Reshaping a minibinder against a MoaD/ThiS family protein

The starting design, a 94-residue helical minibinder, lay with its second and third helices against a MoaD/ThiS family protein from Pseudomonadota. All structures and binding outcomes here were computed, and none was measured.

Target: MKVRIKLISPLGRPPSGFDKFGAAAVDINSDATLADILARFELTRQEPYMTLVNGESIVASERDRHVMGDGDEVTIFPPIQGG

Starting design: ESEAEKLLKMIKKFIKELKKNGVDDEEFKVPLSMLRARKKEVEKIEEELEKLGSNDPKREEKEEDYDMAQDQYLSTLDVILVALKRKIEKAKKQ

Predicted structure:
């Protein structure tokens, strides 16, 4: 099934794998969770501060059991500080 | 009044409404910081474009940078608004 990822970053250009608007589309297993999505983009190295599925905030403790649906849109606000 | 200005006013209104309902707005601190950073990036690119002549070979790339920055700014505004609306709706039903 397919999900869309929107990465909101303070940097000018999005990372590799995202289009110029910060969006990517990925194919995932039917039982994939939000945590699985975050791991595929190496976003778990810095825990995202806010992560939305279809506009609803999913807290960190719920992400590993939030099963994704076909056509879901994920929006990610990564932490600004790196060090 | 631009579309971005309208959305920003709505965000400020929704933040006040969230607080009025006793809901902590801490989770929005980082998104709002990113919103401010996006606005500054758009303003910086606008200033750079004003310094370029219409025939400057760098102008086309800078105009593309502006379009991307503006779209990211508008997208960030919209996402924050949707998240605020949902949070307020949950607070009023509970």
């Amino acid at each position: 099934m397919k999900v869309r990822i929107k990465l909101i970053s303070p940097l000018g250009r999005p990372p590799s794998g995202f289009d110029k608007f910060g969006a990517a589309a990925v194919d995932i297993n039917s039982d994939a969770t939000l945590a699985d999505i975050l791991a595929r983009f190496e976003l778990t190295r810095q825990e995202p501060y806010m992560t939305l599925v279809n506009g609803e905030s999913i807290v960190a403790s719920e992400r590993d059991r939030h099963v994704m649906g076909d056509g879901d849109e994920v929006t990610i606000f990564p932490p600004i500080q790196g060090g | 009044e631009s579309e971005a200005e309208k959305l920003l006013k709505m965000i400020k209104k929704f933040i006040k409404e969230l607080k009025k309902n006793g809901v902590d707005d801490e989770e929005f601190k980082v998104p709002l910081s990113m919103l401010r950073a996006r606005k500054k990036e758009v303003e910086k690119i606008e200033e750079e474009l004003e310094k370029l002549g219409s025939n400057d070979p760098k102008r086309e790339e800078k105009e593309e940078d502006y379009d991307m920055a503006q779209d990211q700014y508008l997208s960030t505004l919209d996402v924050i608004l949707v998240a605020l609306k949902r949070k307020i709706e949950k607070a009023k039903k509970q």

Binder P31, M34, V79 and I80 gathered around target F77, while binder F28 and A83 rested on target M50 and L52. At the edge, binder K90 formed a salt bridge with target E56. Each mutant was compared with the parent sequence, meaning the best design up to that point. Mutations always refer to the binder.

1. The first mutant was S33→V + M34→F + A37→W + A83→Y. M34 had packed on target I8, F77, P78 and I80, and A83 on target L52; the other two only grazed the surface. Predicted binding appeared unchanged. F34 and W37 packed on target P10 and Y83 reached target M50, so added bulk seemed tolerated but unrewarded.

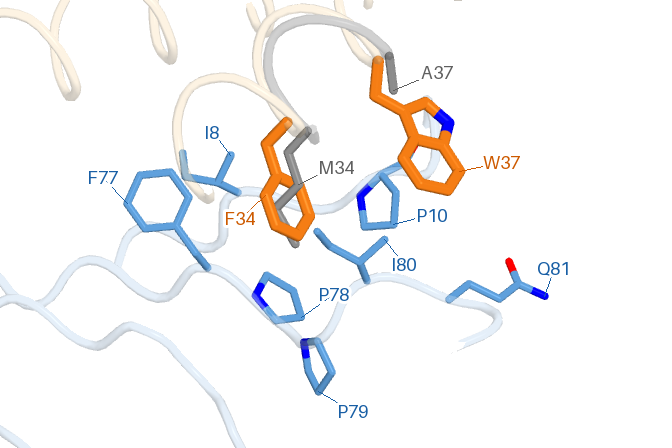
M34→F and A37→W near target P10, F77 and I80, with old side chains gray, new ones orange and target residues blue. Here and below, any dashes link polar atoms that lie close in one sampled model; the description keeps to bonds found in a majority of the models.

2. E27→Q + F28→V + V30→Q + S33→H changed residues lying against target M50, Y49 and, lightly, I80; E27 also hydrogen-bonded to target S57. The mutant was predicted to be inferior to the parent sequence. It found no reliable pose, perhaps because it gave up hydrophobic cover at positions 28 and 30.

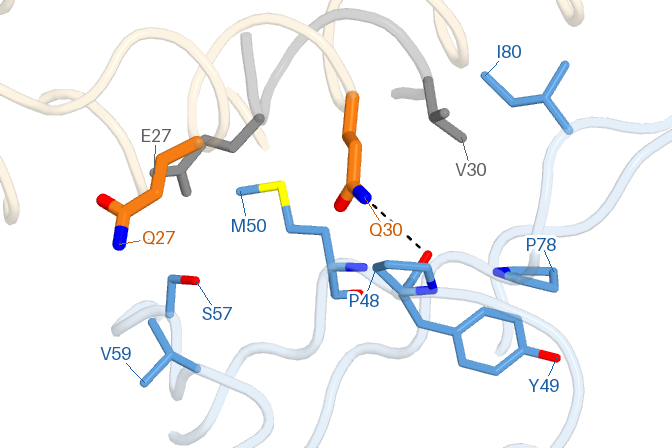
V30→Q and E27→Q beside target Y49, M50 and S57.

3. Q72→N + A83→P altered a hydrogen bond partner of the target F21 backbone and a contact with target L52. Together they produced a loss in modelled binding. The placement became uncertain, and proline may have distorted the third helix.

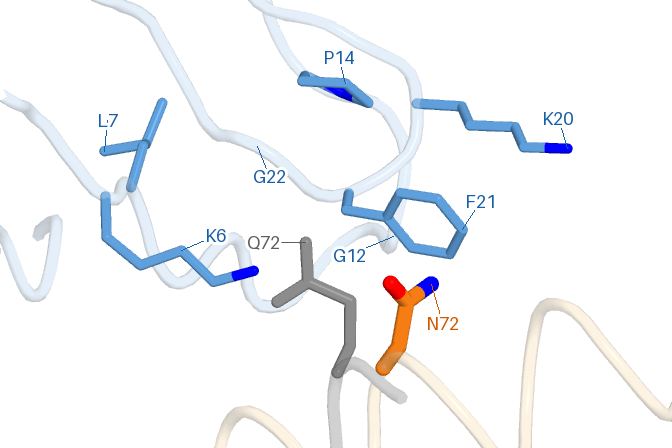
Q72→N near target K20 and F21.

4. In E26→D + E64→I + I80→M + V82→E, only I80 had been firmly engaged, on target F77. The set appeared to compromise predicted binding. No dependable pose emerged; replacing a branched side chain against that ring was one possible cause.

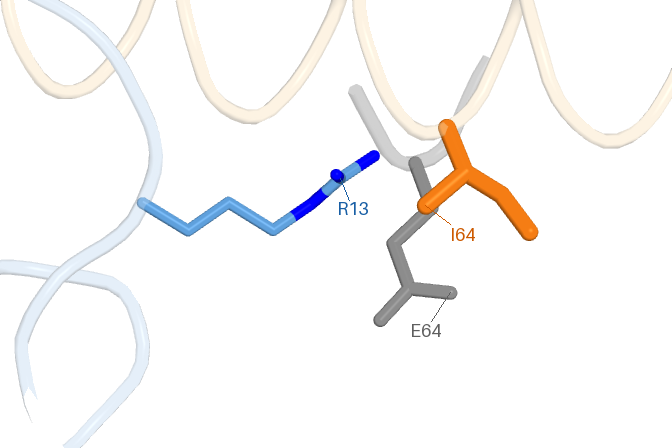
E64→I beside target R13.

5. E27→F + P31→Q replaced two neighbors of target M50, with P31 also touching target F77. The model judged this mutant inferior to the parent sequence and could not place it confidently. Polar glutamine plausibly suited that hydrophobic patch poorly.

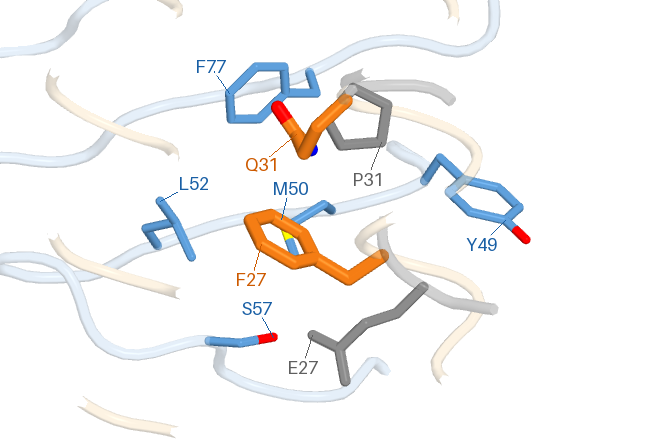
E27→F and P31→Q near target M50 and F77, with the mutant overlaid on the earlier pose.

6. R38→S + R86→K exchanged arginines that hydrogen-bonded to the backbone of target S9 and N54, respectively. The pair produced a predicted gain in binding and became the parent sequence. K86 preserved the arginine's contacts, S38 brushed target P10, and binder A37 settled onto that proline. A smaller residue 38 may have let the helix approach.

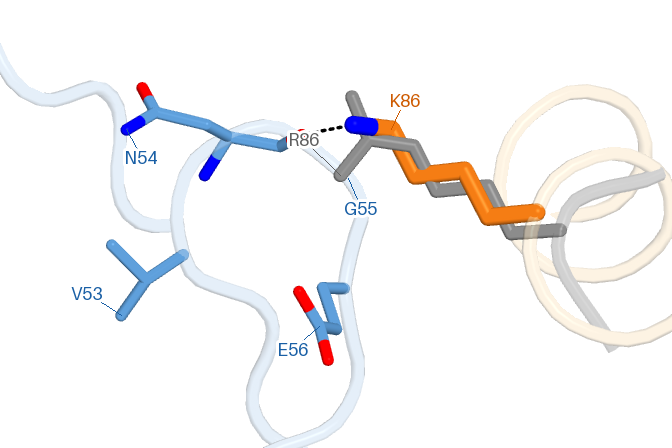
R86→K beside target N54, G55 and E56.

7. M68→F + V82→I enlarged one residue resting on target K20 and another skimming target G55. The computed effect appeared neutral. F68 added target P14 and F21, but the binder's hold on target M50, S57 and I8 loosened, possibly cancelling any benefit.

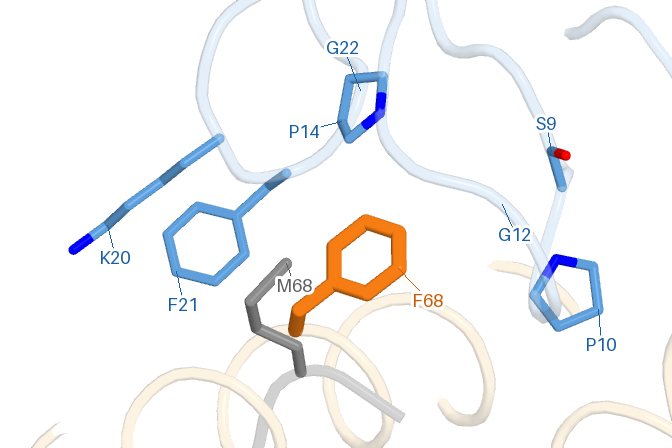
M68→F among target P14, K20 and F21.

8. P31→V + Q72→L + V79→G + K90→R involved two contacts with target F77, one with target S9, and the salt bridge. Predicted binding fell below that of the parent sequence. The pose was unresolved; glycine at 79 probably cost both packing and helix stability.

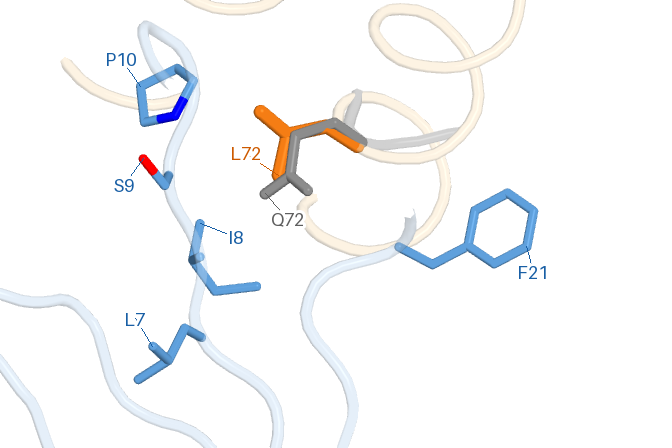
Q72→L near target I8, S9 and P10, with the mutant superposed on the earlier pose.

9. S75→P + A83→G removed side chains that hydrogen-bonded to target K6 and packed on target L52. They produced a predicted loss in binding, with no trustworthy pose. Both newcomers tend to destabilize helices, a likely explanation.

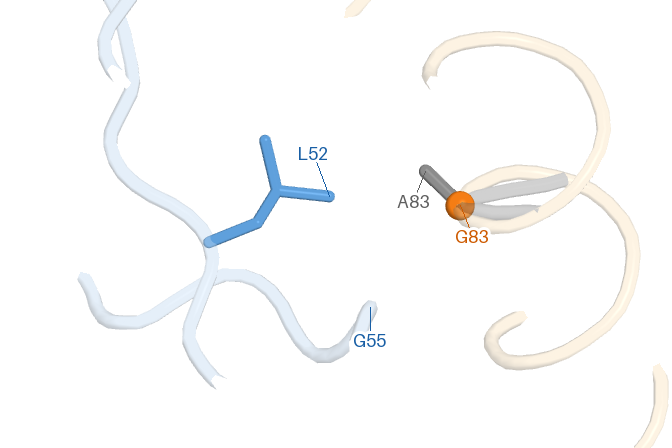
A83→G beside target L52 and G55.

10. E27→D + F28→W + V79→I changed two residues on target M50 and one on target T75 and F77. The mutations appeared to boost modelled binding and were carried forward. W28 and I79 stayed on target M50 and F77, respectively. D27 lost the hydrogen bond to target S57, but binder D25 and E26 now met target V59, suggesting a better-seated loop.

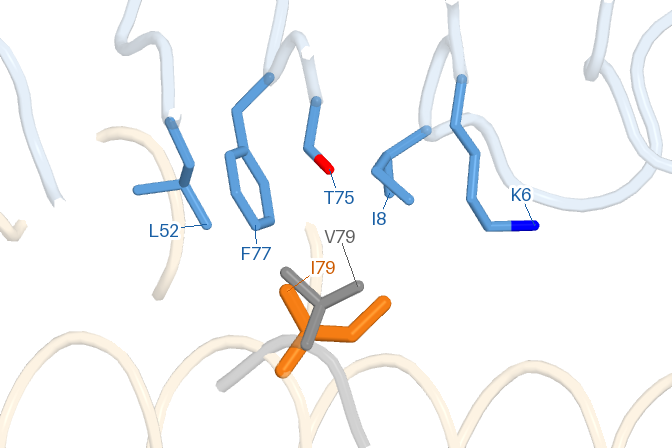
V79→I near target L52, T75 and F77.

11. In M34→F + A37→G + A69→P + T76→S, M34 had spanned target I8 to P10, F77, P78 and I80, and A37 had touched target P10; the others contributed little contact. The mutant was predicted to be far inferior to the parent sequence. G37 left target P10, and the binder loop left target V59. Since F34 had been tolerated in mutant 1, helix disruption by proline and glycine seemed likelier.

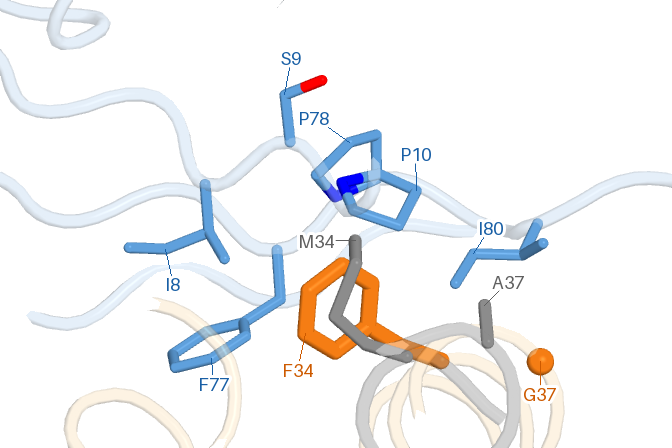
M34→F and A37→G near target P10, F77 and I80.

12. L8→V + A37→M + E41→Y + Q72→R covered one residue away from the interface and three meeting target P10, L11 and the S9 backbone, respectively. They produced no net change in computed binding. M37 and Y41 kept their partners, while R72 lost the hydrogen bond; the contacts offered no clear advantage.

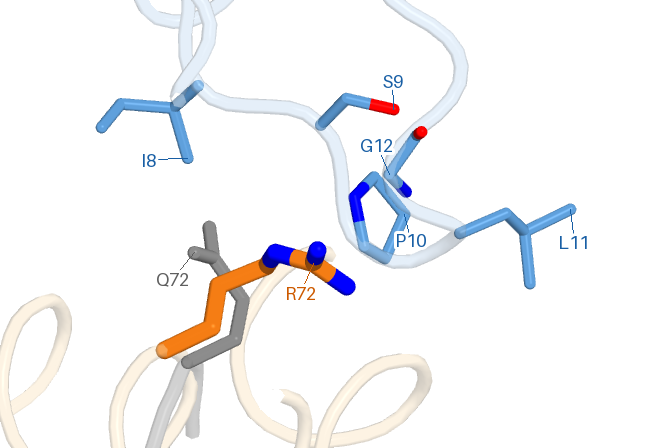
Q72→R beside target S9, P10, L11 and G12.

13. V30→I + S33→N + M34→I + E41→Y revisited the second helix. V30 had packed on target P48, Y49 and F77, M34 around target P10 and F77, and E41 on target L11; S33 grazed target I80. Predicted binding appeared to improve, making this the parent sequence. I30 and Y41 kept those partners, and I34 released target I8 and S9. The isoleucines may have fitted more snugly around target F77, though no mutation was isolated.

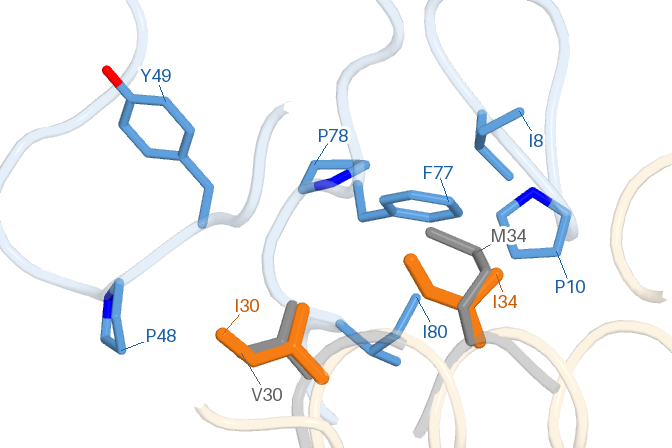
M34→I and V30→I around target Y49, F77 and P78.

14. D25→A + P31→G + Y41→T + M68→V trimmed residues touching, in order, target V59, M50 with F77, L11 and K20. The model rated the mutant far inferior to the parent sequence. A25 disengaged, G31 lost target F77, and T41 traded packing for a hydrogen bond to the target P10 backbone. Lost nonpolar contact probably outweighed that bond.

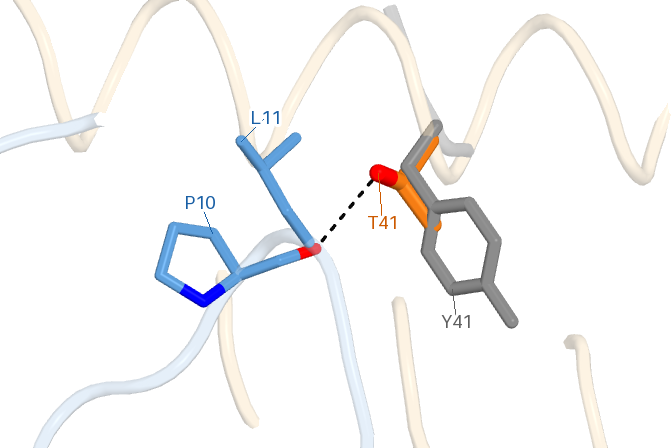
Y41→T beside target P10 and L11.

15. E1→S + K51→E + R59→W + E60→K involved no residue in steady contact with the target. The set produced a predicted gain in binding and was kept. The new residues also stayed clear. Binder E26 gained a hydrogen bond to target S57, but the contacts did not explain how distant mutations helped.

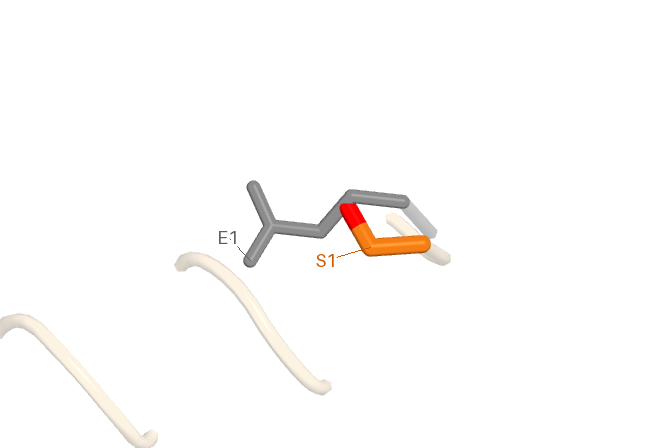
E1→S, with no target residue close enough to draw.

16. In D25→I + E26→S + L35→A + D67→N, D25 had rested on target V59, and E26 on target M50, S57 and V59; the others made no steady contact. The mutations appeared to compromise predicted binding. Positions 25 and 26 both disengaged, suggesting that the loop had served as an anchor.

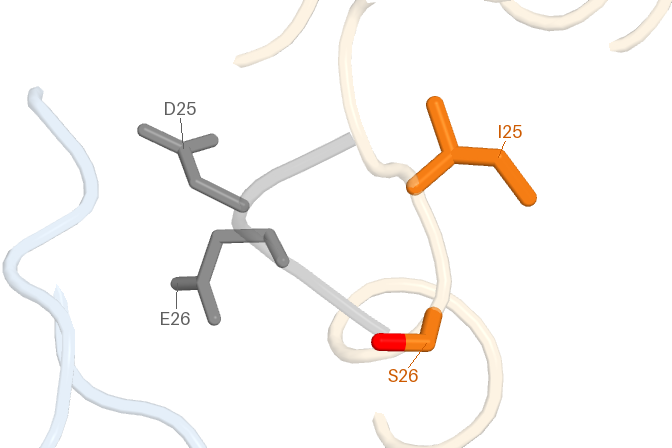
E26→S and D25→I, with the old binder overlaid on the new pose and no target residue near enough to draw.

The best design was mutant 15, which also inherited the mutations of mutants 6, 10 and 13. It had a confidently modelled interface and was predicted to bind far better than the start.

Final design: SSEAEKLLKMIKKFIKELKKNGVDDEDWKIPLNILRASKKYVEKIEEELEELGSNDPKWKEKEEDYDMAQDQYLSTLDIILVALKKKIEKAKKQ

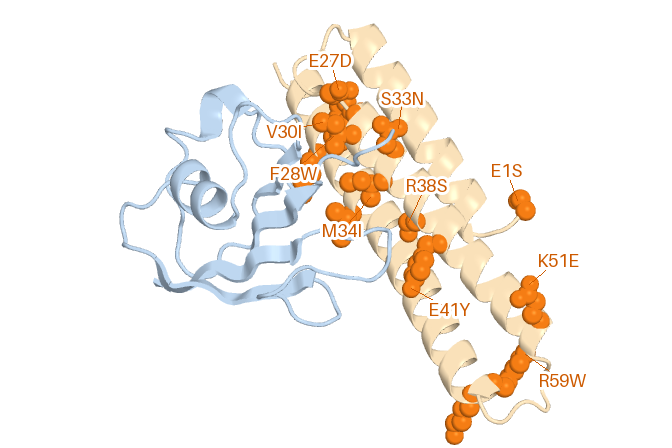
The final complex, with the target pale blue, the binder pale orange and side chains differing from the start as orange spheres.

What did this target want? The predictions favored a hydrophobic center, with binder I30, P31, I34 and I80 around target F77, an aromatic residue 28 on target M50, and A83 on target L52. At target P10 and L11, they favored a small residue 38 and accepted tyrosine at 41. At the rim, they favored binder D25 and E26 against target V59, with E26 hydrogen-bonded to target S57, and lysines 86 and 90 beside target E56.

The predictions argued against new prolines or glycines within helices, against stripping the loop contacts, and against replacing the native P31, whose every substitution came in a poorer mutant. Extra bulk at 37, 68 or 83 brought no evident reward. Because mutations always came in groups, these preferences remained inferences about combinations.